The starting design was a 70-residue helical minibinder set against a Bacillales protein containing a type IV restriction endonuclease Mrr domain.

Starting binder: SPLDEAVNAHLDRLDELNREYRASGGDPRVWRRIERERAEGMAAISALKARLKAENGGKDPDEEANAYDN

Target: MIDWGKIDARNFEKFVYYSLGFEGFRNLQWMGKGGGDAGRDIVATTYEELPFNLGYERDWIFQCKKWKRMPSQNVIFNEISKAAQHHPDFWVLVIPVDPTAGMIDFFKRIEINYNFKTILFPLSSIESIVYKYPDLKHVLENGNLPDRGDEYA

Predicted starting complex, target first:
């Protein structure tokens, strides 16, 4: 169990950055390193292959909020509105809180009414990716990957 | 809150327009109205948030309530 009150918000952003690297996202950029950018903490791309070499890149924005509770709809809407100016394909909220049914429904309403997909990456998803890549817990706690040295030492 | 009400009203309006768009079989005039109202609604809500933040001493009351103390 992670004590989120003791986790530095900057290390939370680094955790997301390293998580995306492990998952194979391309062209990762940590915008929050210099204090953030209008609605973007981390940007990245994925490549979607199509027949006849007609593949294309998809643009992702990740917004990281190390908060103790799920924010209200207006807060989410404001973050989405900032991100919309960058015309992403995917907008992801990464937050160590699990959503209510109302917030899940809210994300679906946004997706229906806007031209990009909105994704919630909540506490359960964060715990799942830490289980998949245990080194990420070290990133959360210390701000870097562990020095692995000799694995059998 | 006034912001939550404004957001919900905006989305209710967009839901209406999307129903009209589907019923029309994809009429591009309805689609252009959706695009316009999407932009106008976002701008109006942003302006309301800025005014309410200014009335709260320059602080976002929602951010204060949600954040850890560090």
């Amino acid at each position: 169990m992670i004590d989120w009150g003791k986790i530095d918000a900057r290390n939370f952003e680094k955790f997301v950055y390293y998580s995306l690297g492990f998952e194979g996202f391309r062209n990762l950029q940590w915008m929050g390193k210099g204090g953030g950018d209008a609605g973007r903490d981390i940007v990245a791309t994925t490549y979607e292959e199509l027949p006849f070499n007609l593949g294309y890149e998809r643009d992702w924005i990740f917004q990281c909020k190390k908060w103790k509770r799920m924010p209200s709809q207006n807060v989410i809407f404001n973050e989405i509105s900032k991100a919309a100016q960058h015309h992403p394909d995917f907008w992801v909220l990464v937050i160590p809180v699990d959503p209510t049914a109302g917030m899940i429904d809210f994300f679906k309403r946004i997706e229906i009414n806007y031209n990009f997909k909105t994704i919630l990456f909540p506490l359960s998803s964060i715990e799942s990716i830490v289980y998949k890549y245990p080194d990420l817990k070290h990133v959360l706690e210390n701000g870097n990957l562990p020095d692995r040295g000799d694995e059998y030492a | 809150s006034p912001l939550d009400e404004a957001v919900n009203a905006h989305l209710d309006r967009l839901d209406e327009l999307n129903r009209e768009y589907r019923a029309s079989g994809g009429d591009p005039r309805v689609w252009r109205r959706i695009e316009r109202e999407r932009a106008e609604g976002m701008a109006a809500i942003s302006a309301l948030k800025a005014r309410l933040k200014a009335e709260n001493g320059g602080k976002d009351p929602d951010e204060e309530a949600n954040a850890y103390d560090n």

All structures and effects described here are a model's predictions, plausible but unverified by experiment.

Binder helix 1 laid V7, H10, L11 and L14 across a hydrophobic patch formed by target F77, F106, I110 and Y114. Polar contacts flanked it: binder D4 hydrogen-bonded to target N74, and binder D12 and D15 formed salt bridges with target R109. Helix 2 covered target F77 with M42 and I45, while helix 3 and the tail followed the target loop around W67.

The first mutant was K49→R, at a helix 2 lysine that rested against target N78. Predicted affinity rose relative to the starting design, and this mutant became the parent sequence. The arginine hydrogen-bonded to target N78 and to both the side chain and backbone of N74. Its guanidinium group offers several donors, which probably let it bridge the two asparagines.

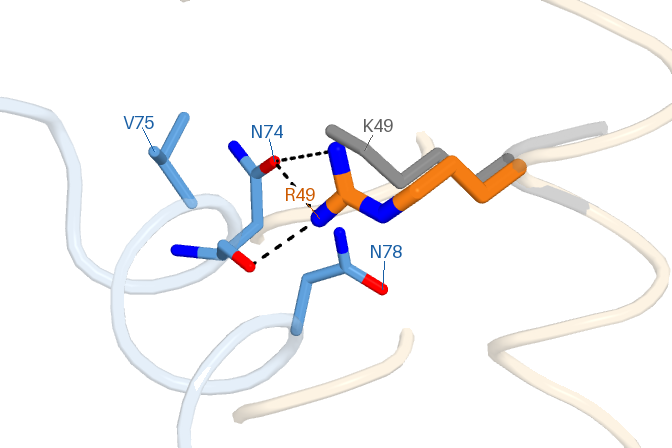
Binder swap K49→R beside target N74, V75 and N78, with the old side chain gray, the new one orange and target residues blue. These views use one predicted model apiece and draw its polar contacts as dashes; the description keeps to bonds found in a majority of the models.

L11→G + E63→A changed a leucine packed against target F106, R109 and I110, and a helix 3 glutamate lying on target W67 near the like-charged E79. With both in place, the binder was predicted to fall far short of the parent sequence. No reliable bound arrangement emerged. Glycine would leave a cavity and loosen the helix, though the two swaps were not separated.

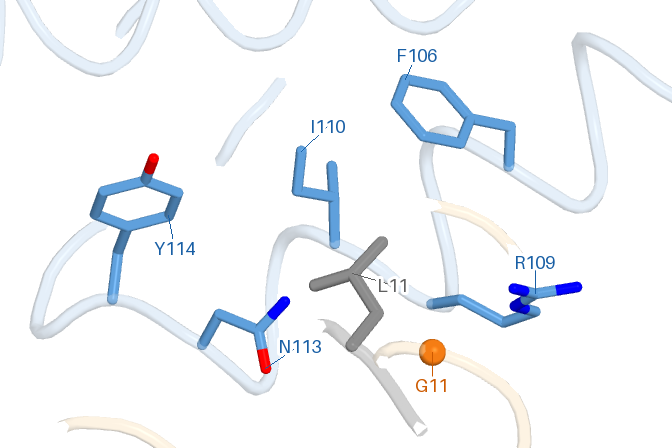
Binder swap L11→G with target F106, R109 and I110.

L11→W + I45→L altered the same leucine and the helix 2 isoleucine touching target F77. In predicted standing, this mutant was far below the parent sequence. It could not be placed on the target with confidence. Tryptophan may be too bulky for the space leucine filled, but the change at binder position 45 could also have contributed.

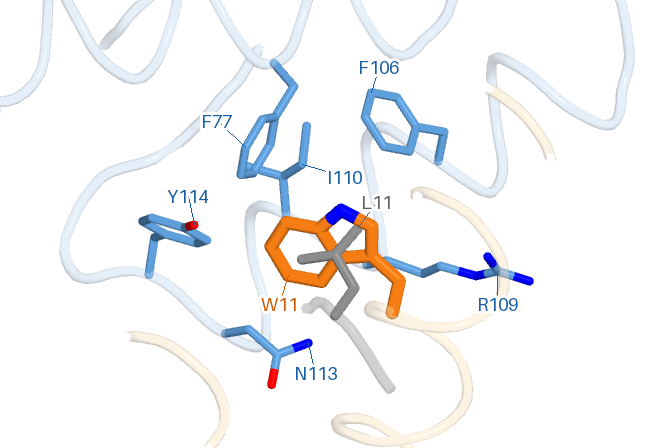
Binder swap L11→W with target F77, F106, I110 and Y114.

M42→Q replaced a helix 2 methionine in contact with target F77, S81, A84 and Y114. Its modelled binding was judged about equivalent, and the parent sequence stayed. Glutamine still lay against target F77 and Y114 and hydrogen-bonded to the tyrosine, which lost its contact with binder L14. The new bond may have offset the reduced packing.

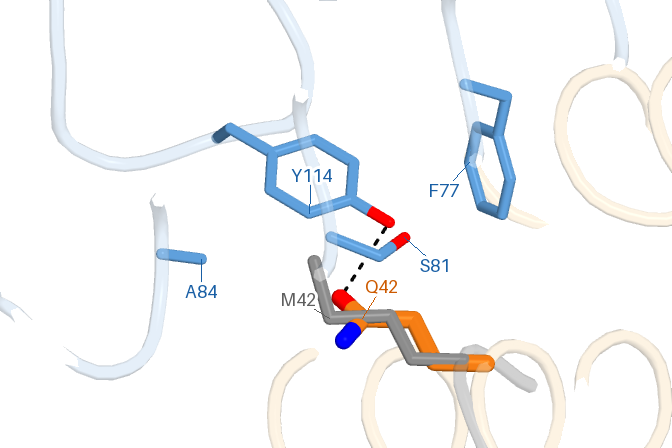
Binder swap M42→Q with target F77, S81, A84 and Y114.

R49→A + N70→Q changed the arginine bridging target N74 and N78, and the binder's terminal asparagine, then hydrogen-bonded to target K66 and the G5 backbone. Against the parent sequence, computed binding was far weaker. The model found no convincing pose. Loss of the arginine's hydrogen bonds is the likelier cause, although the pair does not isolate it.

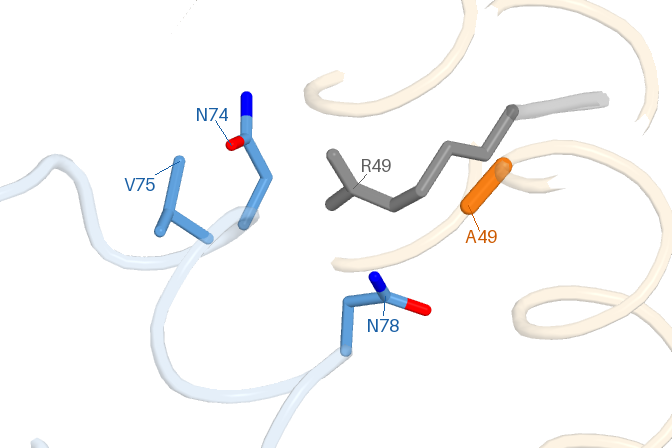
Binder swap R49→A with target N74, V75 and N78.

In N8→Q + N66→A, the helix 1 asparagine had hydrogen-bonded to target R109, while the helix 3 asparagine had touched target W67, R69 and P71 and paired backbones with K68. The result was a tighter predicted binder, and both swaps were carried forward. Binder Q8 reached target Q73 as well as R109. Binder A66 stayed against target W67 and P71 and made main-chain bonds to both K68 and R69, although binder D62 slipped off target V75. Either glutamine's longer reach or a closer backbone fit around alanine could explain the gain.

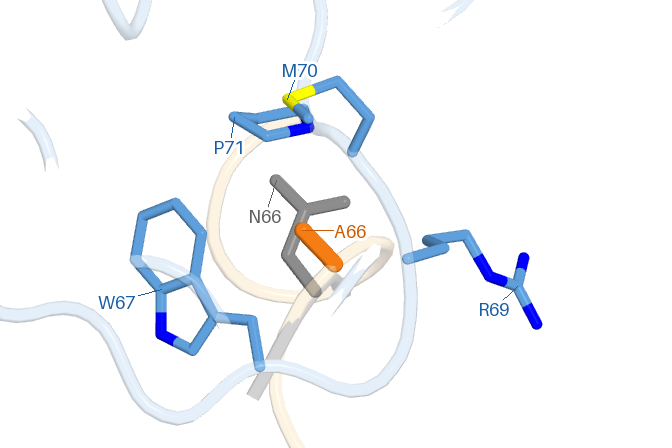
Binder swap N66→A with target W67, R69 and P71.

D4→K + D12→F replaced two helix 1 aspartates, one bonded to the side chain and backbone of target N74, the other paired with target R109. Predicted affinity dropped sharply relative to the parent sequence. There was no trustworthy complex to inspect. Neither new side chain can stand in for a carboxylate, so both polar anchors were probably lost.

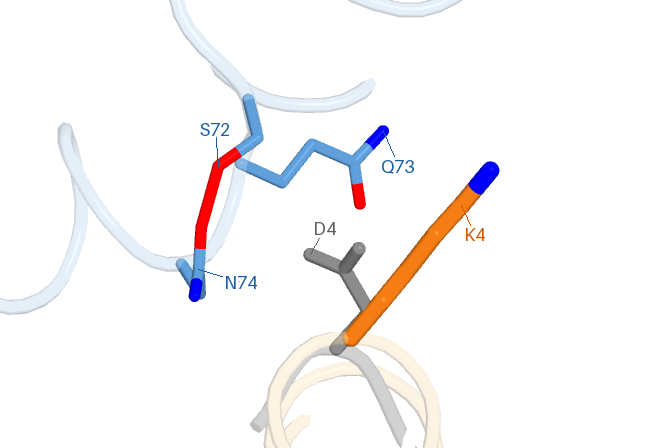
Binder swap D4→K with target S72, Q73 and N74.

D4→E lengthened the aspartate on target N74 by one methylene. With it in place, the binder was expected to underperform the parent sequence by a wide margin. Glutamate hydrogen-bonded to target S72, N74 and the backbone of Q73 and N74, but no longer packed against N74, and binder V7 lost target F106. Binder D62 and A66 gained contacts, evidently without compensating. The extra length may have nudged helix 1 out of its seat.

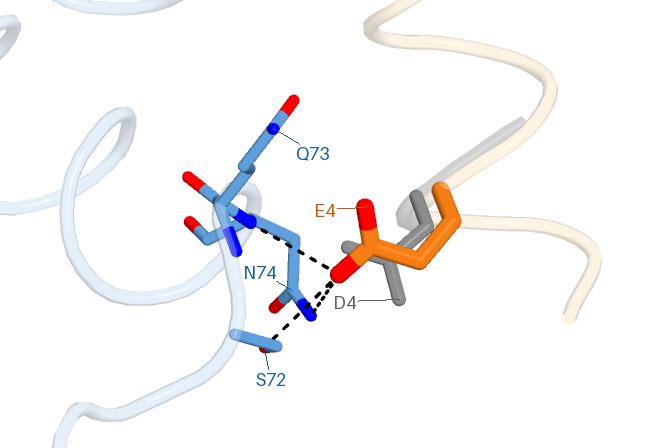
Binder swap D4→E with target S72, Q73 and N74.

A65→P + A66→L changed two helix 3 alanines whose backbones bonded to target R69, the second also contacting W67, K68 and P71. The mutant stood roughly level with the parent sequence in the prediction and was not kept. Proline only grazed the target loop, while leucine lay against target W67, R69 and P71 and retained the K68 backbone bond. Binder N70 gained hydrogen bonds, and binder R49 lost its packing against target N74. Gains and losses plausibly cancelled.

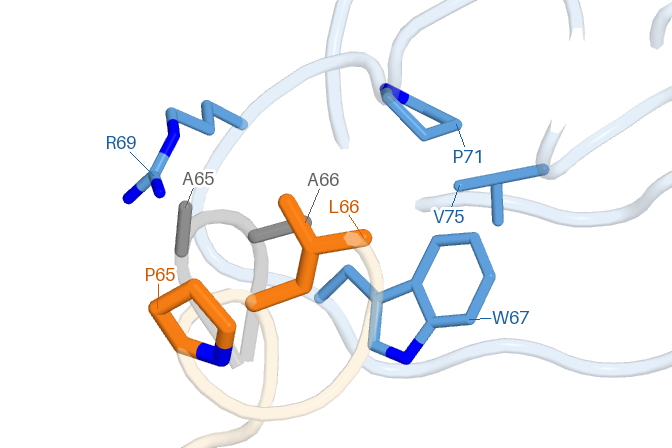
Binder swaps A65→P + A66→L with target W67, R69, P71 and V75.

N18→D + E63→D altered a helix 1 asparagine bonded to target N113 and the glutamate resting on target W67 and V75. Modelled binding was judged worse than that of the parent sequence. Both aspartates made only glancing contact, binder V7 left target F106, and binder R49 lost its hydrogen bond to target N78. Removing an amide donor, shortening the glutamate, or both may have loosened the interface.

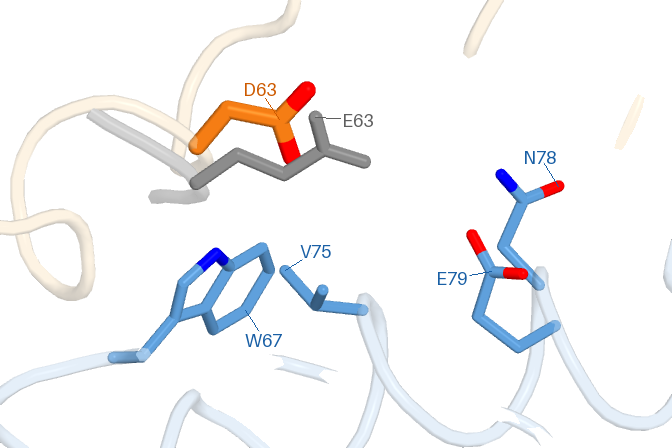
Binder swap E63→D with target W67, V75, N78 and E79.

I45→V trimmed the isoleucine lying on target F77. Against the parent sequence, predicted binding was about equivalent, and isoleucine stayed. Valine still reached the ring, suggesting that the extra carbon mattered little.

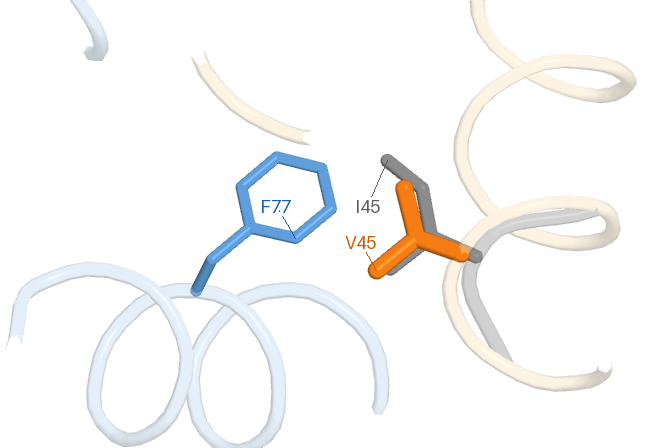
Binder swap I45→V with target F77.

V30→I + W31→E changed a part of helix 2 where the valine had no lasting target contact and the tryptophan only brushed target N115. This gave a tighter predicted binder, which became the parent sequence. Neither new residue engaged the target steadily, so the contacts do not explain the gain. An effect on the binder's own helix is possible, but neither swap can be singled out.

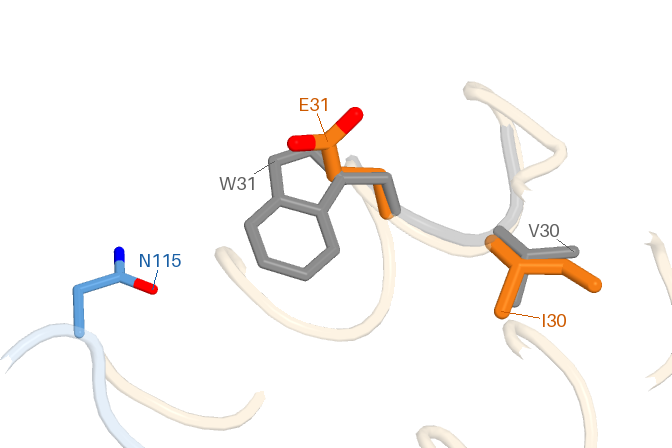
Binder swaps V30→I + W31→E with target N115.

L11→E put a carboxylate in place of the leucine nestled against target F106, R109 and I110. Computed affinity fell far below that of the parent sequence. The glutamate made a backbone hydrogen bond with target R109 and bonded to N113, but the hydrophobic packing disappeared. Despite new polar contacts elsewhere, binder D4 lost contacts with target N74, and binder Q8 lost target R109. A charge is probably costly on this nonpolar patch.

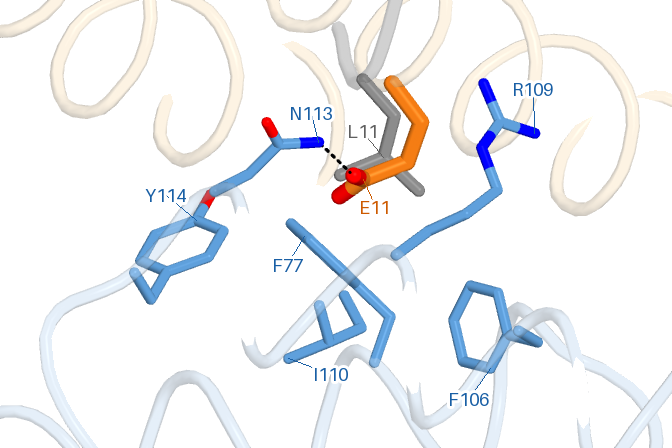
Binder swap L11→E with target F106, R109, I110 and N113.

R33→E + K53→R changed two helix 2 residues that had no regular partner on the target. With these swaps, the binder was predicted to roughly match the parent sequence, which was retained. Neither new side chain found a partner, which probably explains why even a charge reversal was tolerated.

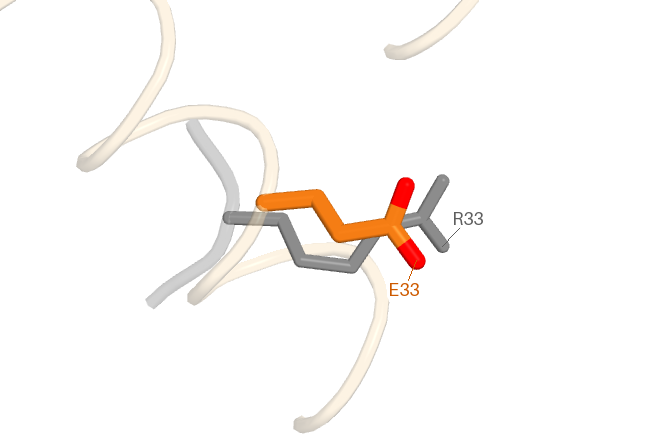
Binder swap R33→E, with no target residue near enough to draw.

L11→E + A67→K combined the same swap at the leucine on target F106, R109 and I110 with one at a tail alanine touching target W67. Its predicted standing was below the parent sequence. Binder E11 again traded packing for hydrogen bonds, binder Q8 again lost target R109, and the lysine stayed on target W67. The drop was smaller than with L11→E alone, so the lysine may have softened it, though its own contacts do not show how.

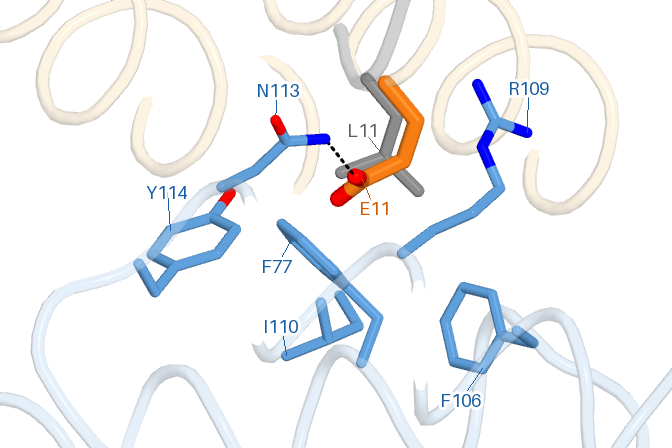
Binder swap L11→E with target F77, F106, R109 and N113.

K53→R was then made alone, at a lysine with no persistent target contact. Its computed binding was judged about equal to that of the parent sequence, and it was not adopted. The arginine likewise stayed free of the target, presumably leaving the interface undisturbed.

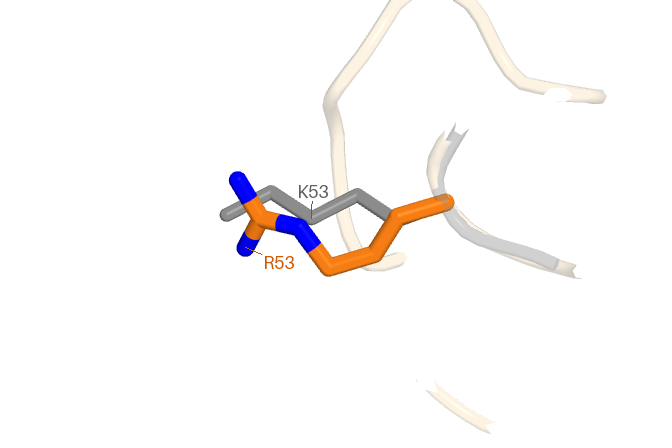
Binder swap K53→R, with no target residue close enough to show.

R36→L + N70→Q changed a helix 2 arginine and the terminal asparagine, neither of which held on to the target in this background. Against the parent sequence, predicted binding was about the same, and the swaps were not kept. Neither new residue made steady contact. Tolerance of N70→Q here points toward R49→A as the cause of the earlier collapse, although the tail's contacts differed then.

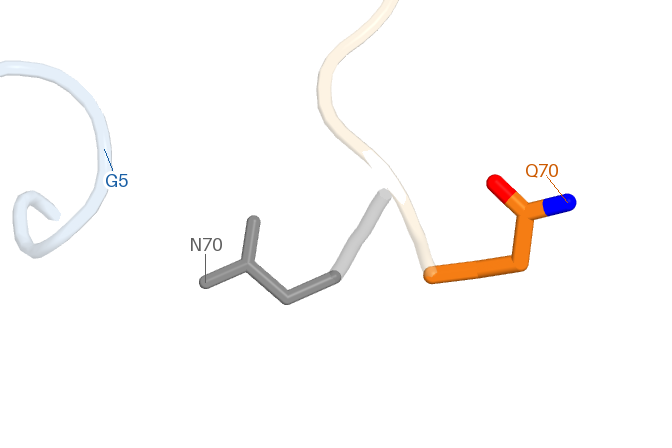
Binder swap N70→Q with target G5.

The best design carried N8→Q + V30→I + W31→E + K49→R + N66→A. It was predicted to bind far better than the start, with a confidently modelled interface.

Final binder: SPLDEAVQAHLDRLDELNREYRASGGDPRIERRIERERAEGMAAISALRARLKAENGGKDPDEEAAAYDN

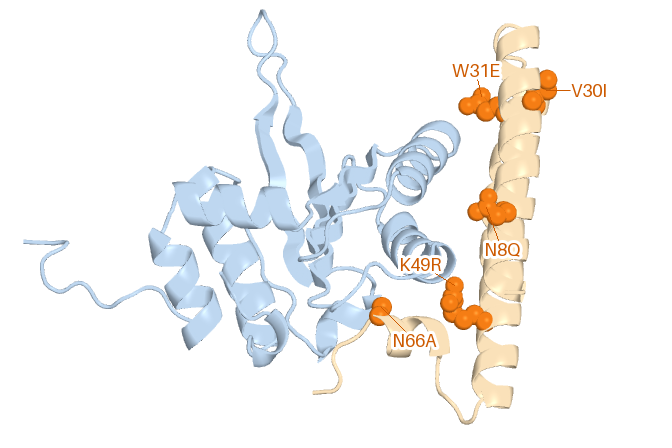
The final complex, with the target pale blue, the binder pale orange and side chains that differ from the start as orange spheres.

Against this target, the predictions favor a nonpolar center with closely fitted polar edges. Binder position 11 did best as leucine on target F106 and I110: glutamate was damaging alone, and glycine and tryptophan fared badly in paired swaps. Binder V7, H10, L14, M42 and I45 completed that center, with glutamine tolerated at 42 and valine at 45.

Around target N74, the predictions favor a short aspartate at binder position 4, where even glutamate is best avoided, and an arginine at 49 that also reaches target N78. Target R109 and N113 were served by binder acids at 12 and 15 and amides at 8 and 18, though none was tested alone. Along the target W67 loop, the favored arrangement had binder E63 and Y68 against the tryptophan and A66 pairing backbone to backbone. Binder positions away from the interface accepted varied changes, whereas at positions 4 and 11 the predictions argue against giving up snug packing for extra hydrogen bonds.